# Nanobody variants against a DUF4224 domain-containing protein

The target was a DUF4224 domain-containing protein from Alcaligenaceae.

Target sequence: MPETSILLKRPELEELTGTKQPLRMAAWLERRHWVYEPPERRGEIPKVSRQHFEDRMSGKSTTPRRSGPRVDFFLTS

Starting nanobody, numbered sequentially along the chain: EVQLVESGGGLVQTGDSLRLSCAASGSNLRYAIMAWFRQAPGKQRELVARVDLLGTADYADFAKVRFTISRDTAKQTVYLQMSSLRPEDTAVYYCAVRRTTRVYWGQGTQVTVSS

Predicted starting complex, target first:
């Protein structure tokens, strides 16, 4: 039985984002520039790696790198 | 993968209105941010408007009064309603979609506003 999942579990994501609704979880993550995979099916939560979560909560910068036009124009605050 | 196809561009006169459409295919965009950018010759590509996962829109200063972005999740389409067009709005308009860490671009549609 694994003691630590590679992805955040639903209760952890609910605590992090303050909501139980997957769309609102994703919006919370997007606004704060988190790396995640959106749900593919109804009822699924966004996928956030535990490593990414730990990096963000430790104060390390984890902004994803991208080629091409700057994507930060898609986000506010 | 996501493919984006813009339509609705063309030649119009000063004061006209024009509605741009961007149809997306390939992936579910319910969780995507959608945006319009534009690029005039010799200038940098600039944001016109964006709309987030919850439908909240944000606009560049030049677009706040005259342009409206909206999305239709069922059709996976983003729109840009442009009113009171001016010659300085002449540009190639690009649809953009951000899904997670990936950004996808359309090929662009030309808008030309004559005097």
């Amino acid at each position: 039985m694994p003691e630590t999942s590679i992805l955040l579990k639903r209760p952890e994501l609910e605590e992090l984002t303050g909501t139980k609704q997957p769309l609102r979880m994703a919006a919370w993550l997007e606004r704060r520039h988190w790396v995640y995979e959106p749900p593919e099916r109804r009822g699924e939560i966004p996928k956030v790696s535990r490593q990414h979560f730990e990096d963000r909560m430790s104060g390390k910068s984890t902004t994803p790198r991208r080629s091409g036009p700057r994507v930060d124009f898609f986000l506010t605050s | 993968e996501v493919q984006l196809v813009e339509s609705g561009g063309g030649l119009v006169q000063t004061g006209d209105s024009l509605r741009l459409s961007c149809a997306a295919s390939g992936s579910n965009l319910r969780y995507a941010i959608m945006a319009w950018f534009r690029q005039a010759p010799g200038k940098q590509r600039e944001l016109v408007a964006r709309v987030d996962l919850l439908g909240t829109a944000d606009y560049a200063d030049f677009a706040k009064v005259r342009f409206t972005i909206s999305r239709d999740t069922a059709k996976q389409t983003v729109y840009l309603q442009m009113s009171s067009l001016r010659p300085e709005d002449t540009a190639v308009y690009y649809c953009a979609v951000r899904r997670t860490t990936r950004v996808y671009w359309g090929q662009g549609t030309q808008v030309t506003v004559s005097s």

All structures and binding outcomes described here came from a predictive model, and none was measured.

## The CDR1 and CDR3 loops

Variant 1 combined Y31→S in CDR1 with R99→S in CDR3 and was less likely to bind, by the model, than the starting nanobody, which remained the template. Neither could be placed reliably on the target, so contacts offered no explanation.

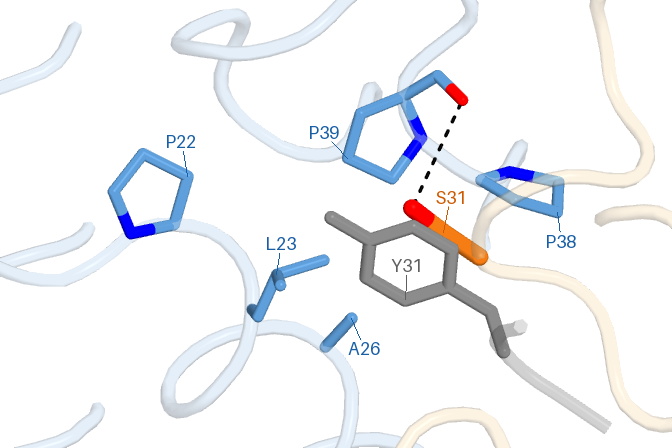
Binder Y31→S is shown with target P22, L23, A26, P38 and P39, with the old side chain gray, the new one orange and target residues blue. Dashes in these pictures mark polar contacts in a single prediction; the text follows the consensus of the predictions, so the two can differ.

Variant 2, R102→E in CDR3, lowered the predicted likelihood of binding. It reversed a charge, but with the binding position still unresolved, the cost could not be traced to any target residue.

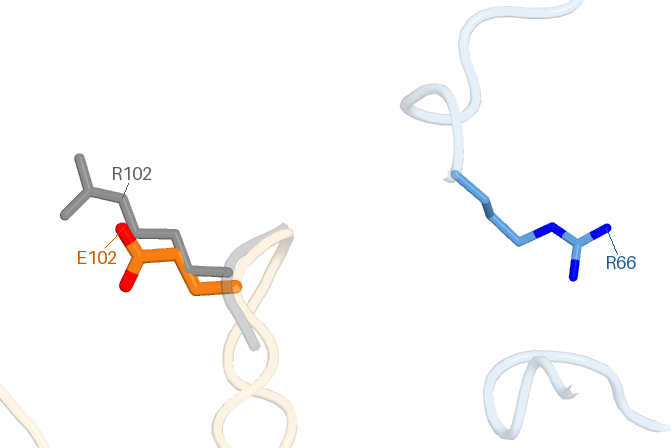
Binder R102→E is shown with target R66.

Variant 3, R30→I in CDR1, left the modelled chance of binding about the same. Trading a charged side chain for a hydrophobic one did not settle the pose, and the template was kept.

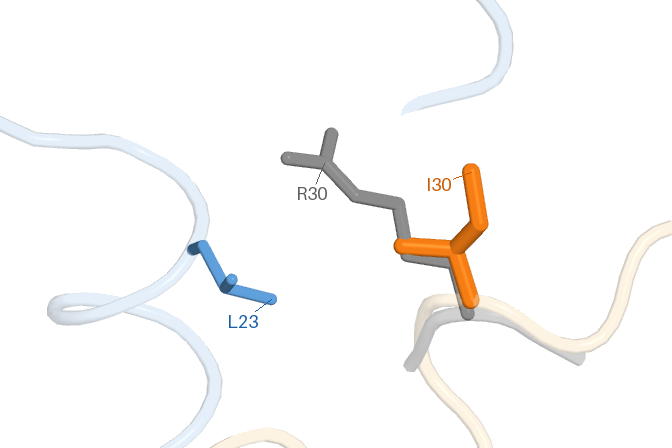
Binder R30→I is shown with target L23.

Variant 4 paired I33→V in CDR1 with R98→K in CDR3 and was more likely to bind, by the model. It became the template. A defined complex now emerged, with binder V33 against target E30 and F74, while binder K98 formed a salt bridge to E30 and also touched F74. The slightly smaller side chains may have fitted this acidic and aromatic patch better, though their contributions were not separated.

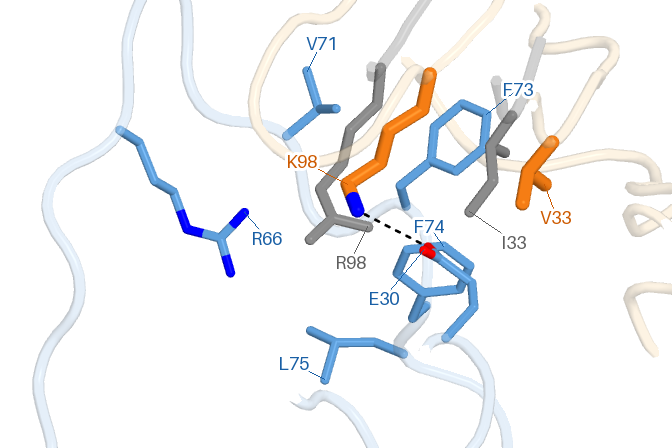
Binder R98→K and I33→V are shown with target E30, R66, F73 and F74.

## The helical face of the target

Variant 5, L54→E in CDR2, was less likely to bind than the template, according to the model. The leucine had rested against L23, R24 and A27 of a target helix, and with glutamate the pose became uncertain. Despite the nearby arginine, this spot appeared to favor hydrophobic contact over an opposite charge.

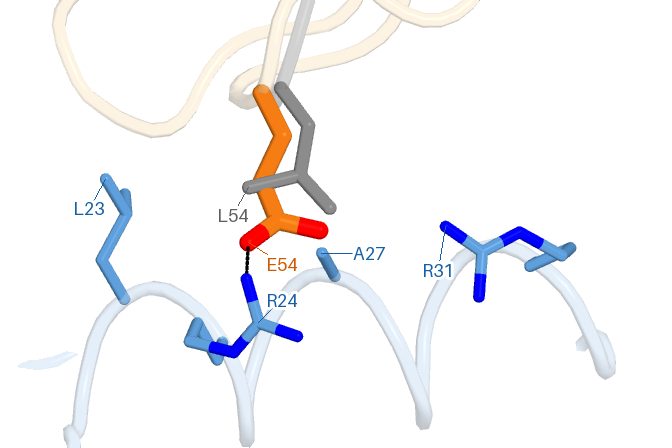
Binder L54→E is shown with target L23, R24, A27 and R31.

With V33→Q, variant 6 had a lower predicted chance of binding. The valine's contacts with target E30 and F74 gave way to an unresolved complex, suggesting that a longer, polar side chain fitted poorly there.

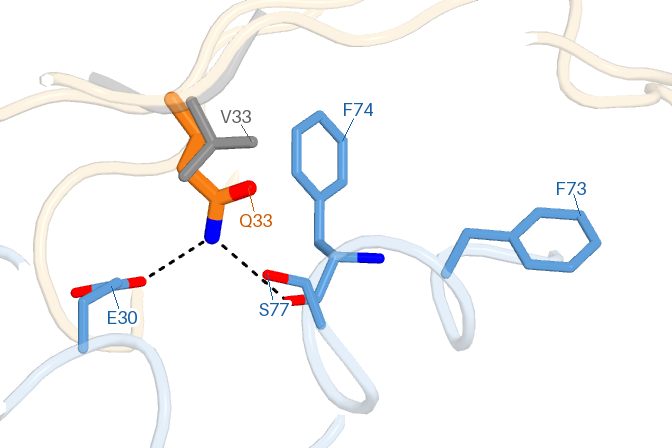
Binder V33→Q is shown with target E30, F73 and F74.

Variant 7 carried Y31→F, R50→Y and L54→V, and the model judged it far less likely to bind. In the template, binder Y31 lay across target P22, L23, A26, P38 and P39, binder R50 in CDR2 touched target F74, and binder L54 met the helix. The variant had no dependable placement. A lost hydroxyl, a new ring or a shorter side chain could each have contributed.

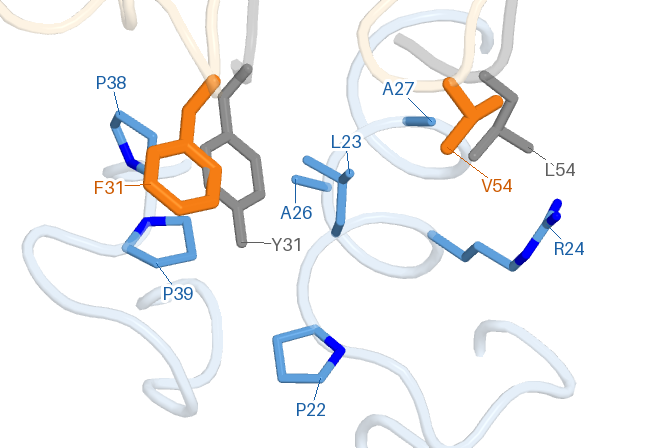
Binder Y31→F and L54→V are shown with target P22, L23, R24, A26, A27, P38 and P39.

Variant 8, R50→Q, was about as likely to bind as the template, by the model, and was not carried forward. Glutamine kept the contact with target F74 and removed a positive charge from beside target R31. The charge at binder position 50 therefore seemed to matter little on balance.

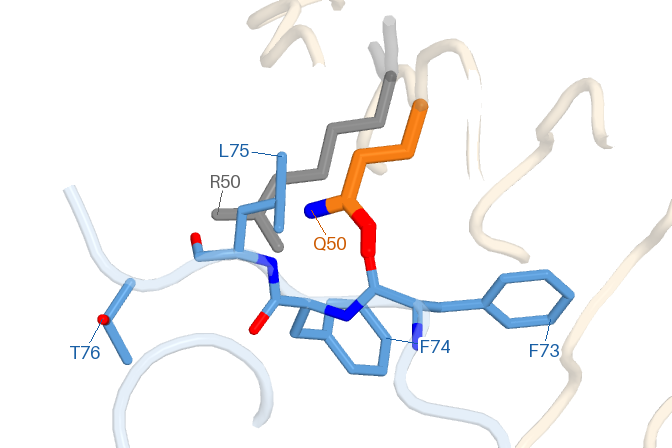
Binder R50→Q is shown with target F73, F74, L75 and T76.

Variant 9 joined R30→P with D52→N in CDR2, and predicted binding became less likely. Binder R30 had been near the similarly charged target R42, while binder D52 had a salt bridge to target R31. The model could no longer place the nanobody with certainty. Neutralizing the aspartate may have outweighed any relief from repulsion, or proline may have distorted CDR1.

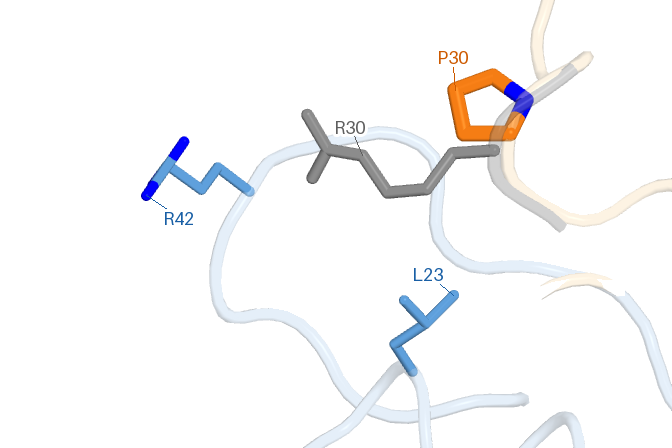
Binder R30→P is shown with target L23 and R42.

## Around target E30, R31 and F74

Variant 10, with V33→Q, K98→R and T101→S, was much less likely to bind in the model, and its pose was unresolved. Binder T101 in CDR3 had no consistent partner, whereas V33 and K98 both met target E30 and F74. The drop exceeded that from V33→Q alone, pointing to a further cost from the other mutations.

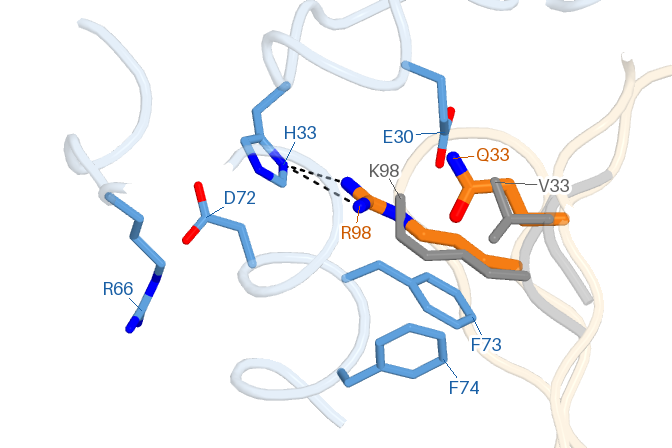
Binder K98→R and V33→Q are shown with target E30, D72, F73 and F74.

For variant 11, V33→K with D52→E, the predicted likelihood of binding fell sharply. No clear complex remained. Lysine could in principle have paired with target E30, and glutamate kept the charge that had engaged target R31. Both were longer than the residues they replaced, so fit may have mattered more than matching charge.

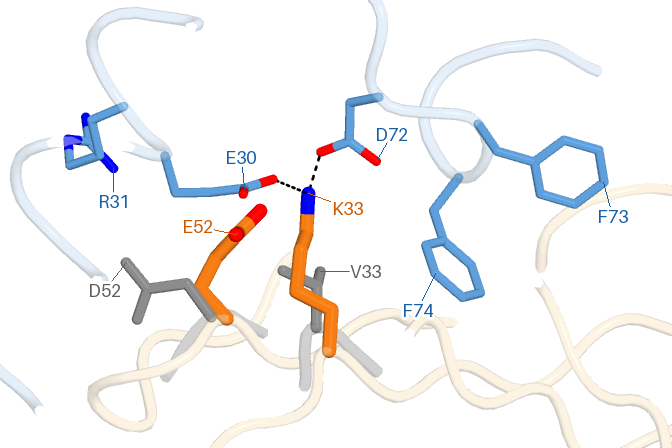
Binder V33→K and D52→E are shown with target E30, R31, F73 and F74.

Variant 12 introduced L54→P and D58→Y in CDR2 and was far less likely to bind, by the model. It removed both the leucine facing target L23, R24 and A27 and an aspartate that formed a salt bridge with target R31. Either loss, or the backbone constraint of proline, might explain why the pose became uncertain.

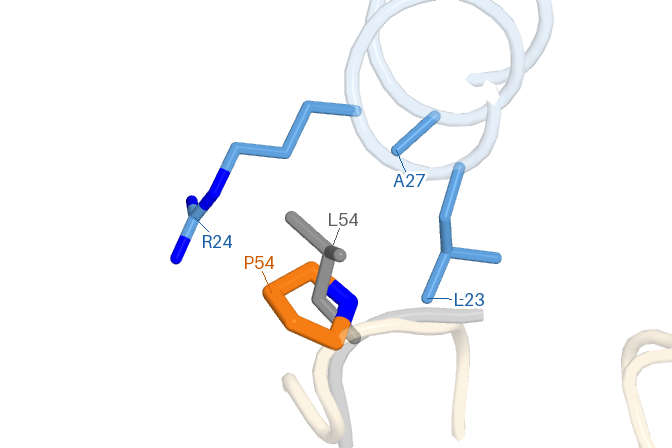
Binder L54→P is shown with target L23, R24 and A27, with the variant laid onto the template's pose.

Variant 13, R50→Y with K98→F, reduced the modelled chance of binding. Both original residues had touched target F74, and binder K98 had also paired with target E30. Aromatic rings might have suited a phenylalanine neighbor, but the complex was left undefined, possibly through crowding or loss of the salt bridge.

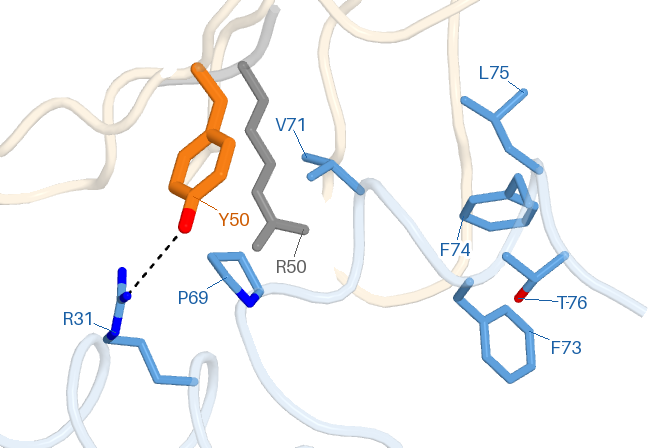
Binder R50→Y is shown with target R31, F73, F74 and L75.

Variant 14 combined V33→Q and K98→R, which the model found much less likely to bind. The arrangement around target E30 and F74 was again unresolved. Because V33→Q alone had cost less, arginine at binder position 98 appeared to add to the loss despite retaining the positive charge. T101→S had evidently not been needed for the large drop in variant 10.

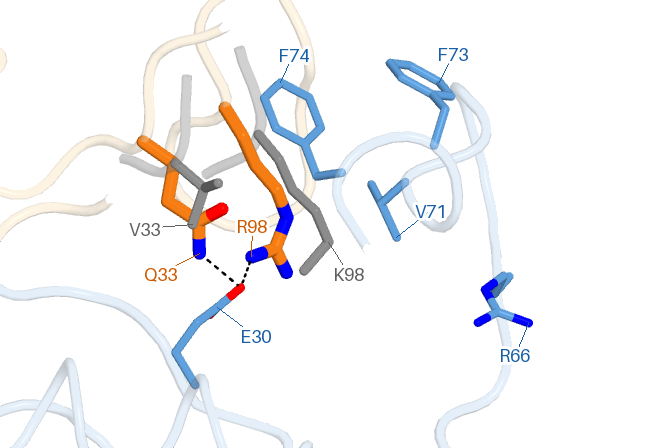
Binder K98→R and V33→Q are shown with target E30, F73 and F74.

## The target loops and the neighboring helix

Variant 15, R99→H, was more likely to bind, by the model, and became the template. The arginine had formed a salt bridge with target E40, while histidine had no lasting partner. Target E30 also switched its salt bridge from binder K98 to binder R50 and came near the negatively charged binder D52. These contacts did not readily explain the gain.

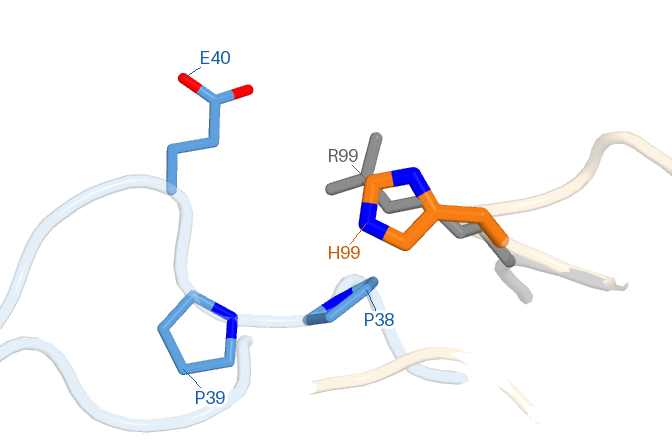
Binder R99→H is shown with target P38, P39 and E40.

Variant 16 carried A35→P, D58→R and V103→S, and its predicted chance of binding dropped steeply. Binder A35 in CDR1 and V103 in CDR3 had touched target F74 and F73, respectively, and binder D58 had paired with target R31. The variant could not be positioned reliably. Backbone strain, repulsion from R31 and lost hydrophobic contact were all plausible causes.

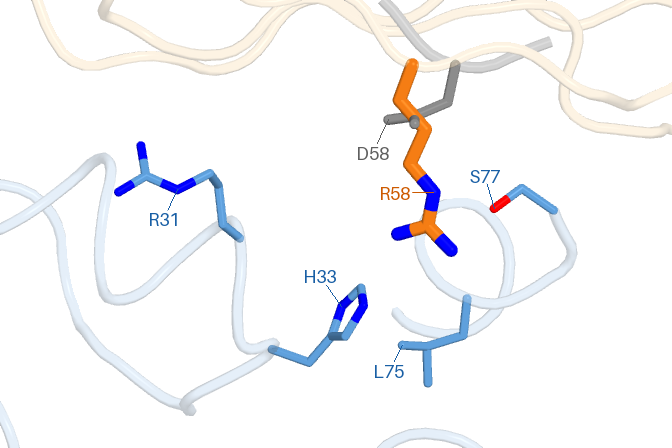
Binder D58→R is shown with target R31, H33, L75 and S77.

Variant 17, K98→M, was far less likely to bind according to the model. In this template the lysine lay against target F73 and F74 without its salt bridge, yet methionine, of similar length, left the pose uncertain. Together with the arginine and phenylalanine variants, this suggested that the position needed both a slender chain and a positive tip, perhaps because target E30 was close.

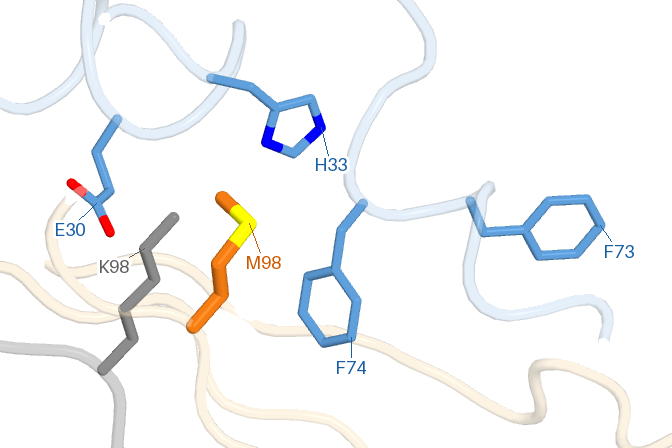
Binder K98→M is shown with target E30, H33, F73 and F74.

Variant 18 brought together Y31→G, K98→F and V103→W, and modelled binding became much less likely. Glycine removed the ring that had covered target L23, A26, P38 and P39, while large aromatics replaced two binder residues touching target F73. No stable placement was found, and the lost contact could not be separated from possible crowding.

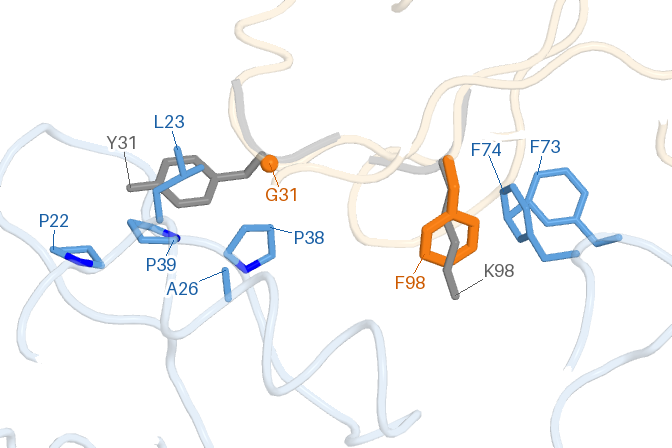
Binder Y31→G and K98→F are shown with target L23, A26, P38, P39, F73 and F74, with the variant laid onto the template's pose.

Variant 19 combined L53→N in CDR2 with T100→G and T101→S in CDR3 and was far more likely to bind, by the model. It became the template. Binder L53 had leaned on target L23, A26 and A27, whereas asparagine made a hydrogen bond to the L23 backbone. Binder T100 had touched target P38, while glycine only grazed Y36 and P38. Binder position 101 went from brushing target E37 to a backbone hydrogen bond with target R66.

Nearby, binder H99 settled against target P38 and binder R102 formed a salt bridge with target E37. Target E30 paired again with binder K98, leaving binder R50 and D52. Glycine may have allowed CDR3 to reseat, but the gain could be assigned only to the three mutations together.

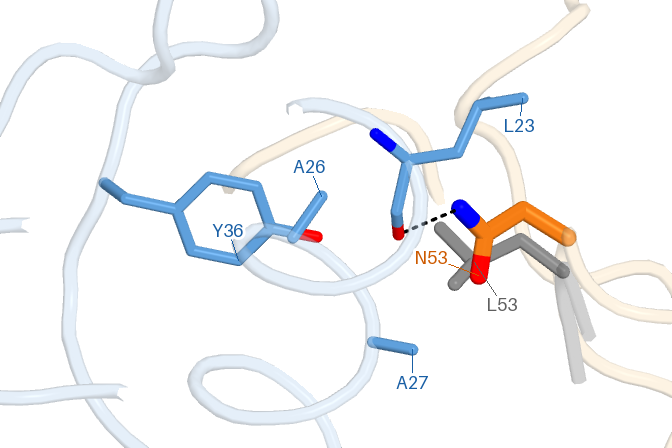
Binder L53→N is shown with target L23, A26, A27 and Y36.

## The resulting complex

Variant 19 was the best design overall, with a confidently modelled interface and a far higher predicted likelihood of binding than the starting nanobody. It retained I33→V, L53→N, R98→K, R99→H, T100→G and T101→S.

Final sequence: EVQLVESGGGLVQTGDSLRLSCAASGSNLRYAVMAWFRQAPGKQRELVARVDNLGTADYADFAKVRFTISRDTAKQTVYLQMSSLRPEDTAVYYCAVKHGSRVYWGQGTQVTVSS

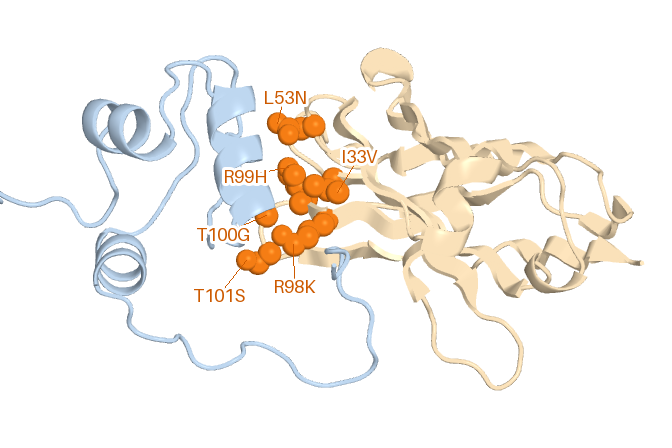
The final complex is shown with the target pale blue, the binder pale orange and side chains that differ from the start as orange spheres.

## What the predictions favored for this target

The predictions favored a nonpolar surface around the target's V71–L75 loop. In the final complex, binder V33, A35, A96, K98 and V103 surrounded target F73, with framework residues F37, R45 and W105 meeting V71, and L47 meeting L75. At the target helix, the favored design had an aromatic Y31 spanning target P22, L23, A26, P38 and P39, a hydrophobic L54 against L23, R24 and A27, and a polar N53 bonded to the backbone.

The favored charge pairs were binder K98 with target E30, binder D52 and D58 with target R31, and binder R102 with target E37. Histidine was preferred to arginine at binder position 99, followed by small residues at 100 and 101, although those two were supported only in combination with N53.

The predictions argued against longer polar side chains at binder position 33, glutamate at 54 or 102, and replacing K98. Variants that altered Y31, D52 or D58, or introduced proline, also fared worse, but always alongside other mutations. Binder positions 30 and 50 each tolerated an uncharged substitute without predicted gain.